# A helical minibinder for rice succinate dehydrogenase subunit 5

The starting design was a 78-residue minibinder that laid two helices across a mostly helical face of its target, mitochondrial succinate dehydrogenase subunit 5 from Oryza sativa subsp. japonica. All structures and binding effects described here were computed, not measured.

Target sequence: SSNEKHLPAISDPEVESAFKDLMAASWTGLPDSLVIEAKKAASKATDDKAGKEALLNVFRAAEACEEFGGVLVTLRMALDDLCGITGENVGPLPGYIEDAVKSAYKRYMKYLESFGPEENYLRKKVENELGTKMIHLKMRCSGVGSEWGKITLIGTSGISGSYVELRA

Starting design: MSEEERRRRRRRRRRLLLRIMRELARFEGKLVLNLIEFIKNPDISPKIRRPYIDKLEEMTSEFIEEMRRLIRTLRRMD

This is the structural model for those sequences.
Amino acid sequence: SSNEKHLPAISDPEVESAFKDLMAASWTGLPDSLVIEAKKAASKATDDKAGKEALLNVFRAAEACEEFGGVLVTLRMALDDLCGITGENVGPLPGYIEDAVKSAYKRYMKYLESFGPEENYLRKKVENELGTKMIHLKMRCSGVGSEWGKITLIGTSGISGSYVELRA
Amino acid sequence: MSEEERRRRRRRRRRLLLRIMRELARFEGKLVLNLIEFIKNPDISPKIRRPYIDKLEEMTSEFIEEMRRLIRTLRRMD
């Protein structure tokens, strides 16, 4: 149908609860209690093997997003160091920063492309978690007059069906 | 700017690029592991599995190209 069946079916209540809690949480700093809940549910003896795999997929995505978030924080701190808090050192970004930003962008796009048809819910969650951070990084580069900050986020591999279409 | 300040900035930039490269490698590792776990699933048919094997190859190849680019950048910082 023009259905929106978007979440995997999960029959075990504890697995479903952990799955839903992870999907609802911000991945920028998962509370320890949620990590414990997810690991406990993932190790539970249950007949719902598909549900456990769905939970593990979400947990692994959260870990990947945490790692990539670190890349973005490092890049933002580098921009602050180079340009100052008020942008007093405006000018073209040094090549090494542009190379790093470009590489991070390509890895982000390749990650989004890695999700299969049954994982659309997960791709969208990752876009929510990381896409905004990518846009903020682009805006920061634009604020200091960088050519990188002026490009459309469509990369060499394209940002098909991604955050770019949400910008009017 | 003093020569000492220039040397300090070069060291800082080099450390920063290496940190970013390390973090990208950790990220890539998690992506590769995720794809491997998907490919291992015995319930997936070969027709569904094969495109993910192709994606694993593409992802790894592209990562190598990105790291080579950053390595060239690292060399230029000396």
């Amino acid at each position: 149908s023009s259905n929106e069946k978007h979440l995997p079916a999960i029959s075990d209540p504890e697995v479903e609860s952990a799955f839903k809690d992870l999907m609802a949480a911000s991945w920028t700093g998962l509370p320890d209690s949620l990590v414990i809940e997810a690991k406990k549910a993932a190790s539970k003896a249950t007949d719902d093997k598909a549900g456990k795999e769905a939970l593990l997929n979400v947990f692994r995505a959260a870990e990947a997003c945490e790692e990539f978030g670190g890349v973005l924080v490092t890049l933002r701190m580098a921009l602050d160091d180079l340009c100052g808090i008020t942008g007093e050192n405006v000018g073209p970004l040094p090549g090494y920063i542009e190379d790093a930003v470009k590489s991070a962008y390509k890895r982000y796009m390749k990650y989004l492309e890695s999700f299969g048809p049954e994982e659309n819910y997960l791709r969208k969650k990752v876009e929510n978690e990381l896409g905004t951070k990518m846009i903020h990084l682009k805006m920061r580069c634009s604020g200091v007059g960088s050519e990188w900050g002026k490009i459309t986020l469509i990369g060499t591999s394209g940002i098909s069906g991604s955050y770019v279409e949400l910008r009017a | 700017m003093s020569e000492e300040e220039r040397r300090r900035r070069r060291r800082r930039r080099r450390r920063l690029l290496l940190r970013i490269m390390r973090e990208l490698a950790r990220f890539e590792g998690k992506l590769v592991l995720n794809l491997i776990e998907f490919i291992k699933n015995p319930d997936i048919s070969p027709k569904i599995r094969r495109p993910y094997i192709d994606k694993l190859e593409e992802m790894t190849s592209e990562f190598i190209e990105e790291m080579r680019r950053l390595i060239r950048t690292l060399r230029r910082m000396d």

On the binder's first helix, Leu16, Ile20, Leu24, Phe27 and Leu31 formed a hydrophobic stripe running from target Ala78 past Val71 to Tyr111. The second helix followed the target from Tyr96 to Gly116 and met several charged side chains along the way. Each new design was made from, and compared with, the best design so far.

## 1. N34E

Binder Asn34, on the first helix, lay against target Arg60 and hydrogen-bonded to it. With glutamate in its place, predicted affinity was lower, and the starting design was retained. Glu34 only grazed target Arg60, Ala64 and Tyr111. The hydrogen bond was gone and no salt bridge replaced it, so the new charge probably went uncompensated.

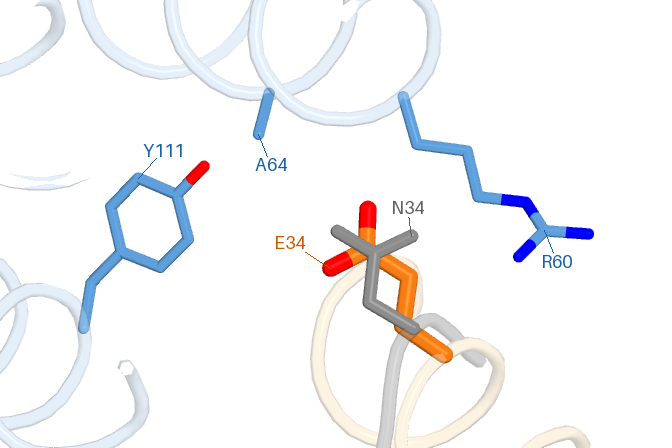
N34E near target Arg60, Ala64 and Tyr111, with the old side chain in gray, the new one in orange and target residues in blue. Each close-up shows one of several predicted models, with close polar atoms joined by dashes; the text follows the consensus of the predictions, so the two can differ.

## 2. I20L/E28V/N34W/E37Q

Along the first helix, binder Ile20 touched target Thr74, Leu75 and Ala100, while binder Glu28 formed a salt bridge with target Arg107. Binder Asn34 and Glu37 both met target Arg60. Replacing all four gave much lower predicted affinity, and the set was dropped. The binder could not be placed reliably on the target, so no particular contact or substitution could be blamed.

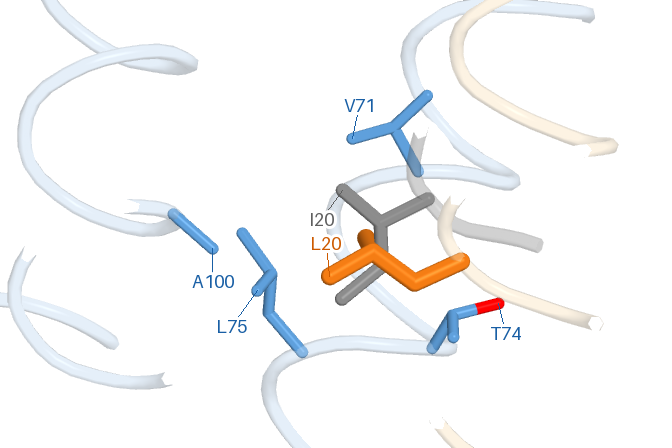
I20L with target Val71, Thr74, Leu75 and Ala100.

## 3. I20F

Binder Ile20 sat between two target helices, touching Thr74 and Leu75 on one and Ala100 on the other. Predicted affinity was much higher with phenylalanine, and I20F was carried forward. The ring kept target Leu75 and Ala100, gave up Thr74, and reached Val71, Ser103 and Ala104. Small alanine side chains leave room on a helix surface, and the larger residue probably filled this mostly nonpolar hollow more completely.

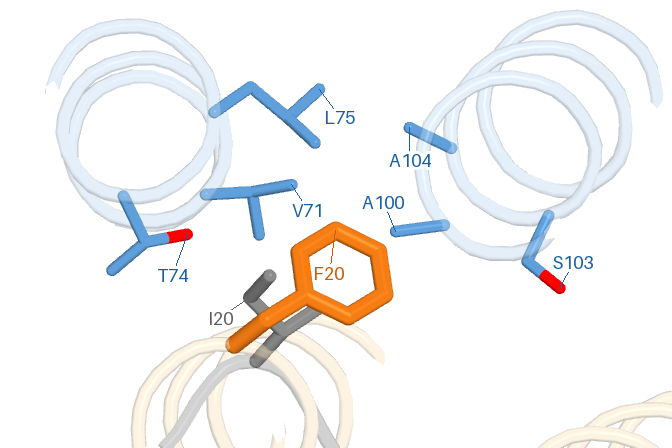
I20F among target Val71, Thr74, Leu75, Ala100, Ser103 and Ala104.

## 4. E66D

On the second helix, binder Glu66 hydrogen-bonded to target Ser103 and paired with target Lys106. Shortening it to aspartate left predicted affinity about the same, and the substitution was not adopted here. Asp66 lost the hydrogen bond but still touched Ser103 and held the salt bridge, suggesting that either acid could reach the lysine.

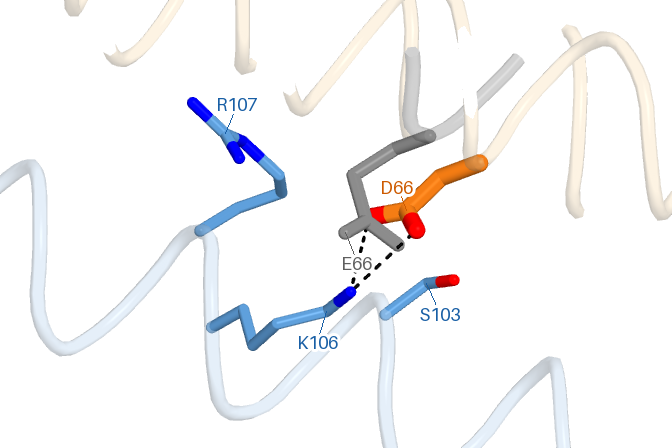
E66D beside target Ser103, Lys106 and Arg107.

## 5. P51F

Binder Pro51, early in the second helix, had no lasting contact with the target. Phenylalanine made little difference to predicted affinity, so proline stayed. The ring reached target loop residues Phe115 and Gly116, but salt bridges to target Glu63 and Lys110 disappeared elsewhere, possibly offsetting the added packing.

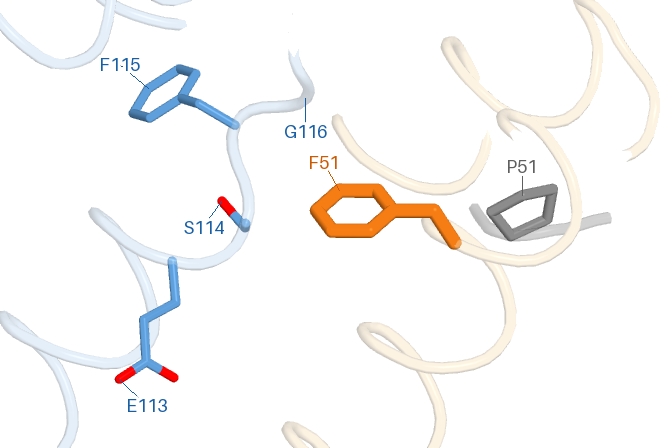
P51F near target Glu113, Ser114, Phe115 and Gly116.

## 6. L31V/N34F/M59V/E66D

Binder Leu31 rested on target Tyr111, and binder Asn34 now only brushed target Arg60, Ala61 and Ala64. Binder Met59 touched target Lys110 and had a backbone hydrogen bond to Arg107, while binder Glu66 engaged target Ser103 and Lys106. Predicted affinity was essentially unchanged by the four substitutions, and the set was not kept.

Val31 still met Tyr111, and Phe34 reached target Ser114, Phe115 and Glu119. Val59 kept the backbone bond but left Lys110, while Asp66 paired with both Lys106 and Arg107. Gains and losses may have cancelled.

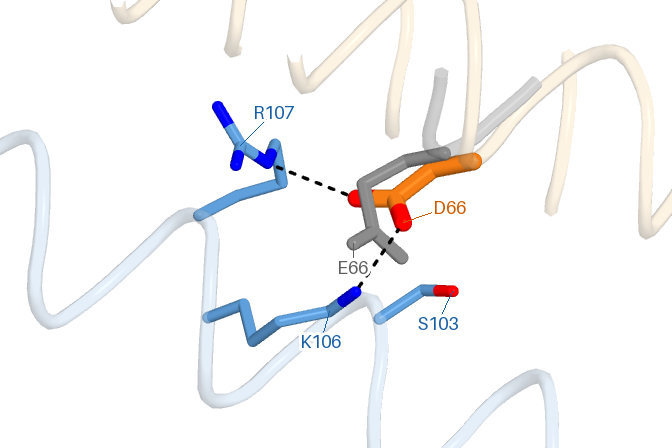
E66D, one substitution of this set, with target Ser103, Lys106 and Arg107.

## 7. R13E/I48E/M59V/E66D

Binder Arg13 paired with target Asp81 and leaned on target Tyr96, whereas binder Ile48 had no regular partner. Binder Met59 and Glu66 faced the target stretch from Ser103 to Lys110, as before. This combination had higher predicted affinity, and all four substitutions were carried forward.

Glu13 stayed on Tyr96 without the salt bridge, and Glu48 remained unengaged. Val59 preserved methionine's contacts, while Asp66 hydrogen-bonded to target Ser103 and paired with Lys106 and Arg107. Closer pairing with this basic patch may have helped, but it had also appeared in design 6, so no single substitution could be credited.

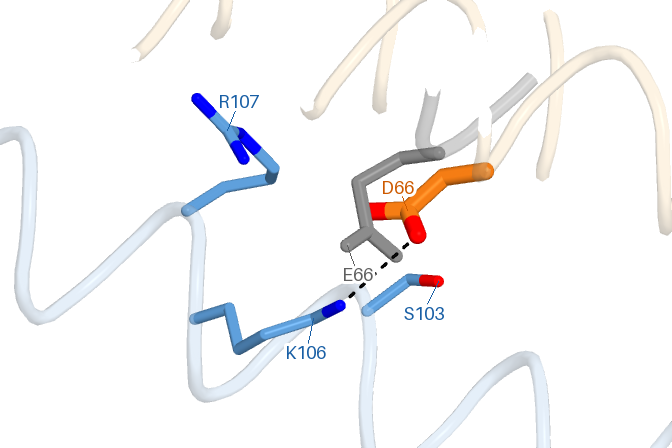
E66D in this combination, alongside target Ser103, Lys106 and Arg107.

## 8. E13Q

Binder Glu13 lay against target Tyr96. Exchanging the acid for its amide gave similar predicted affinity, and glutamate was retained. Gln13 hydrogen-bonded to target Asp81 and Tyr96 and touched Leu82. Such bonds often just replace bonds to water, which may explain why they brought no clear benefit.

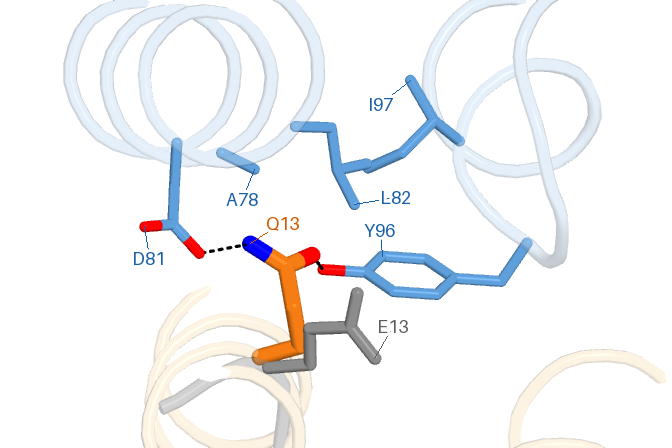
E13Q among target Ala78, Asp81, Leu82, Tyr96 and Ile97.

## 9. N34D

In the best design so far, binder Asn34 hydrogen-bonded to target Arg60 and Ser114 and nestled against Tyr111 and Phe115. Aspartate made predicted affinity much lower and was discarded. Asp34 touched only Arg60, and the distant salt bridge from binder Arg12 to target Asp81 was lost. Aspartate resembles asparagine in size but cannot donate a side-chain hydrogen bond and is costlier to remove from water. Together with N34E, this suggested that the site disfavored negative charge despite the nearby arginine.

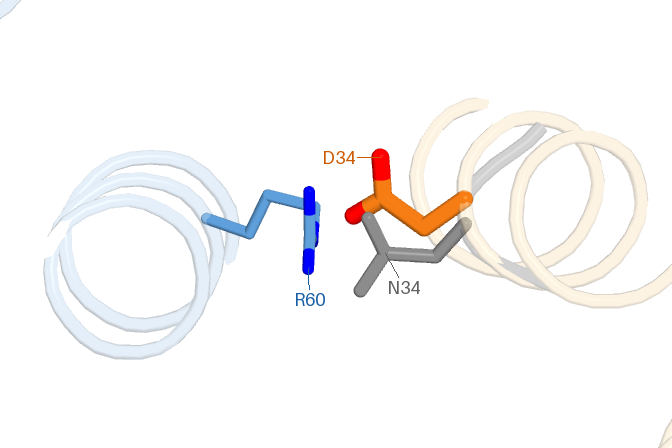
N34D beside target Arg60, with the old binder superimposed on the new pose.

## 10. T73N

Binder Thr73, near the end of the second helix, contacted target Tyr96. Asparagine gave slightly higher predicted affinity and was carried forward. Asn73 kept that contact and hydrogen-bonded to the Tyr96 backbone and to target Asp99. Its amide, reaching farther than threonine's hydroxyl, probably suited these polar groups a little better.

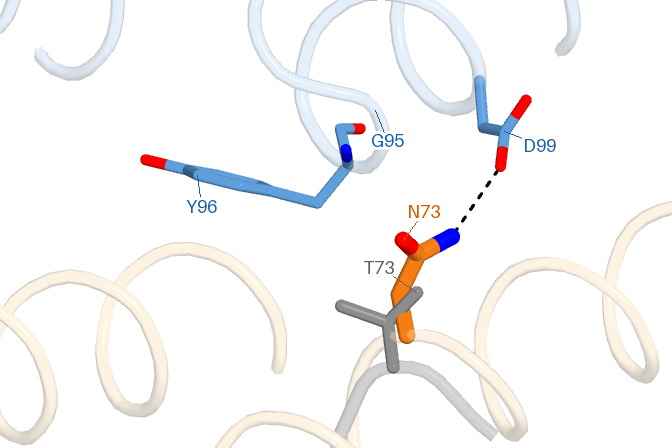
T73N with target Gly95, Tyr96 and Asp99.

## 11. L31V

Binder Leu31 touched target Lys110 and Tyr111. Predicted affinity hardly moved with valine, and leucine remained. The shorter side chain lost Lys110 but held Tyr111, as in design 6, suggesting that a modest nonpolar contact with the tyrosine sufficed.

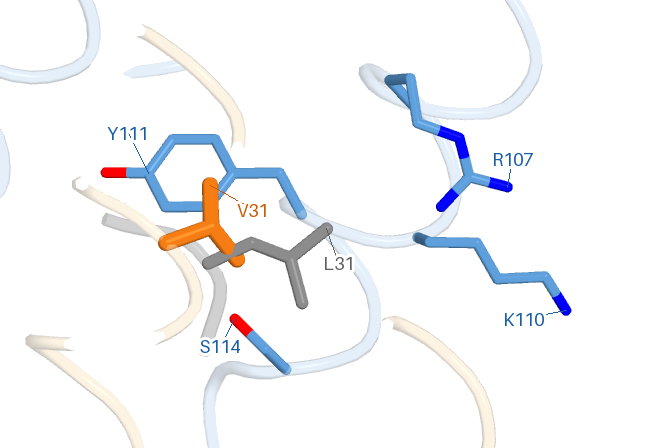
L31V among target Arg107, Lys110, Tyr111 and Ser114.

## 12. E37Y

Late in the first helix, binder Glu37 lay alongside target Arg60. The tyrosine design had comparable predicted affinity and was set aside. Tyr37 rested on the same arginine, so the ring apparently offered little that glutamate had not.

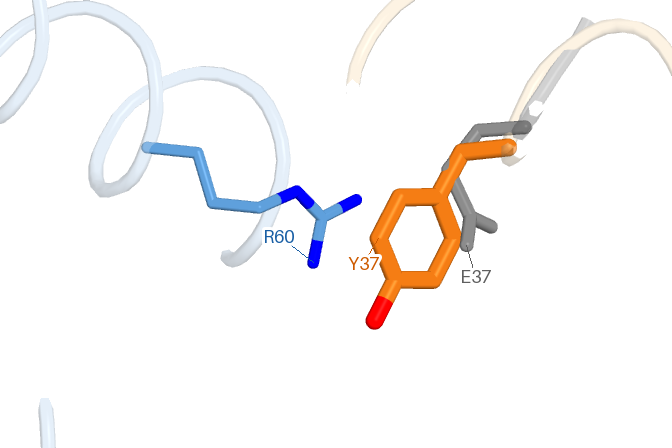
E37Y next to target Arg60.

## 13. E37D

Binder Glu37, which touched target Arg60 without a salt bridge, was next shortened to aspartate. Predicted affinity stayed level, and glutamate was kept. Asp37 did form a salt bridge with Arg60, but the one between binder Glu62 and target Lys110 was lost. The trade may have been even, or an ion pair at this end of the interface may have been worth little.

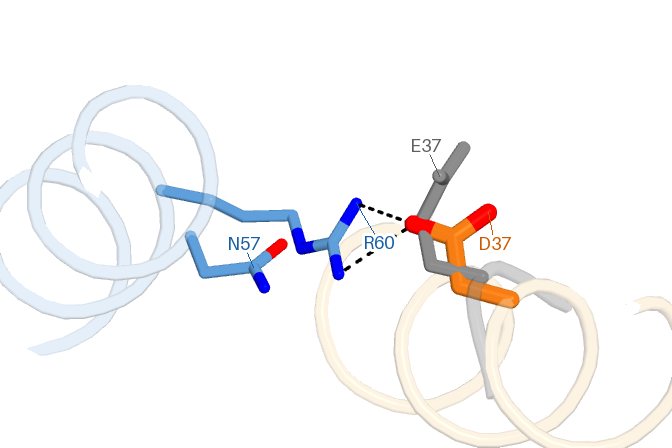
E37D with target Asn57 and Arg60.

## 14. R19Q

Binder Arg19, on the first helix, lay against target Thr74 and hydrogen-bonded to it. There was no appreciable change in predicted affinity with glutamine, and arginine stayed. Gln19 reproduced both interactions, which suggested that the positive charge was dispensable.

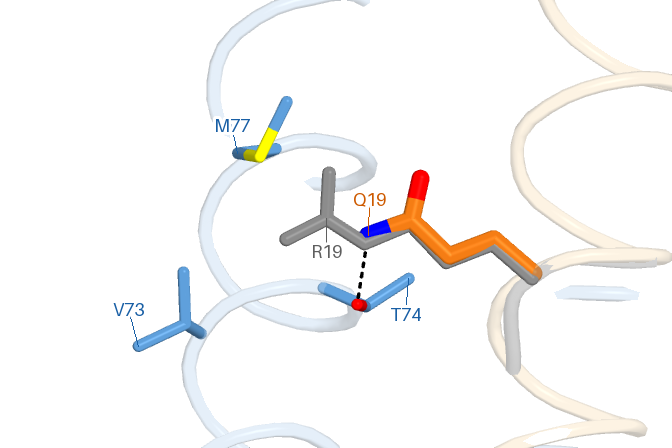
R19Q near target Val73, Thr74 and Met77.

## 15. R19G

Glycine removed the side chain through which binder Arg19 met target Thr74. Predicted affinity was again about the same, and the substitution was not retained. Gly19 scarcely reached Thr74, while binder Arg9 gained a salt bridge to target Asp81. Either the Thr74 contact contributed little or the changes elsewhere compensated.

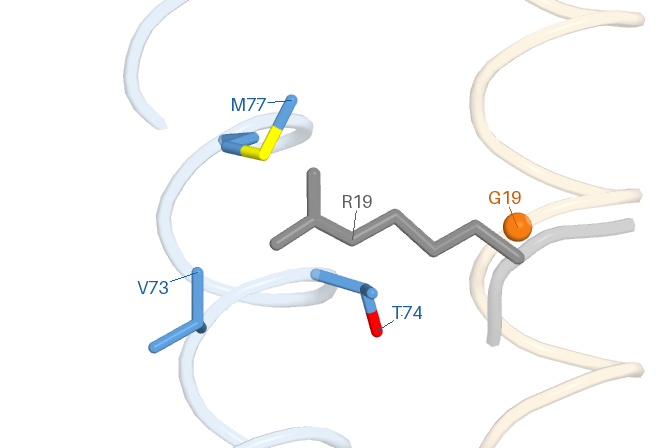
R19G with target Val73, Thr74 and Met77.

## 16. R9W/L16Y/K55Y/E62D

Binder Arg9 touched target Ile85, and binder Leu16 sat on target Met77 and Ala78. Binder Lys55 hydrogen-bonded to the backbone of target Glu113, and binder Glu62 paired with target Arg107 and Lys110. With all four replaced, predicted affinity was neither clearly higher nor lower, and none was kept.

Trp9 reached target Leu82, Pro92 and Pro94, and Tyr16 added target Asp81 and Leu82. Tyr55 lay across target Lys110, Glu113 and Ser114, while Asp62 paired with target Lys106 and Arg107. Some packing at target Gly70 and Val71 was lost, but the contacts did not clearly explain why the larger side chains brought no gain.

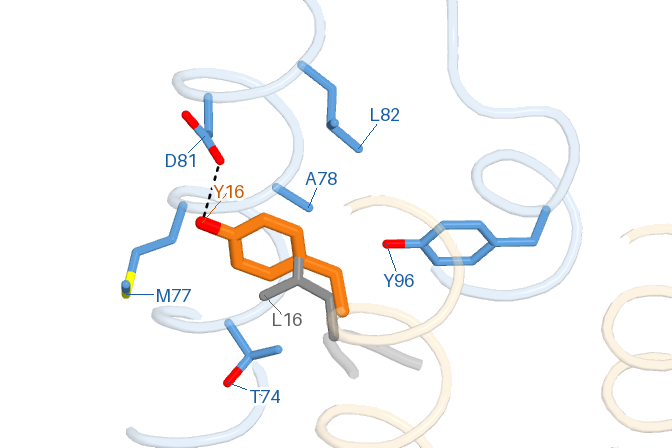
L16Y among target Thr74, Met77, Ala78, Asp81, Leu82 and Tyr96.

## 17. E28Q

From the first helix, binder Glu28 formed a salt bridge with target Arg107. Neutral glutamine left predicted affinity practically unchanged and was not adopted. Gln28 hydrogen-bonded to the same arginine. With binder Glu62 and Asp66 also near Arg107, the charge at position 28 may have been redundant.

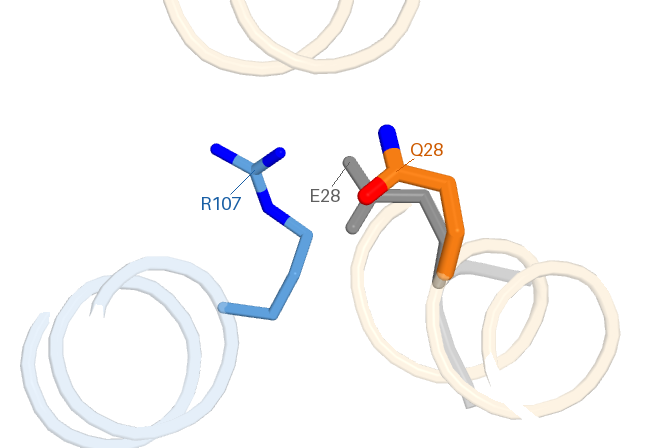
E28Q beside target Arg107.

## 18. R26D

Binder Arg26, on the first helix, rested against target Glu67. Reversing its charge had little effect on predicted affinity, and arginine remained. Asp26 still touched Glu67, and neither residue formed a salt bridge with it, so this contact probably depended little on charge.

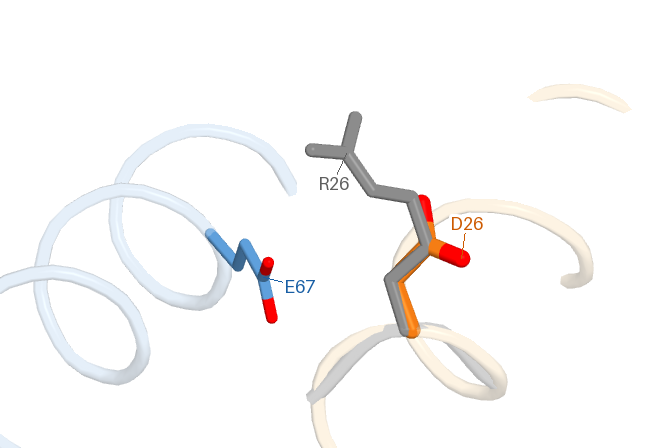
R26D next to target Glu67.

## The final design

Design 10 was the best overall. It carried R13E/I20F/I48E/M59V/E66D/T73N, and its predicted affinity was much higher than that of the starting design.

Final sequence: MSEEERRRRRRRERRLLLRFMRELARFEGKLVLNLIEFIKNPDISPKERRPYIDKLEEVTSEFIEDMRRLIRNLRRMD

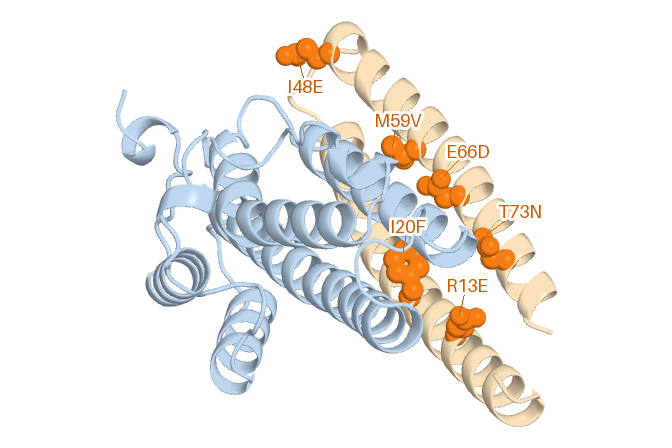
The final complex, with the target in pale blue, the binder in pale orange and side chains that differ from the start as orange spheres.

## What this target wants from a binder

The predictions most clearly favored phenylalanine at binder position 20, seated among target Val71, Leu75, Ala100 and Ala104. Binder Leu16, Leu24, Phe27 and Leu31 continued the hydrophobic stripe. Valine was also tolerated at 31, while the roles of Leu24 and Phe27 rested on modelled contacts alone.

On the second helix, the models placed acidic residues at 62 and 66 opposite target Lys106, Arg107 and Lys110, with either acid serving at 66. They slightly favored asparagine at 73, beside target Tyr96 and Asp99. Binder Glu13, Glu48, Val59 and Asp66 gave higher predicted affinity as a group, with their separate shares unresolved.

At binder position 34, the predictions favored keeping neutral asparagine and avoiding acids, especially aspartate. The combination I20L/E28V/N34W/E37Q was also strongly disfavored. Binder positions 19, 26 and 37 accepted quite different side chains, and extra aromatic contacts toward the ends of the interface did not reliably raise predicted affinity.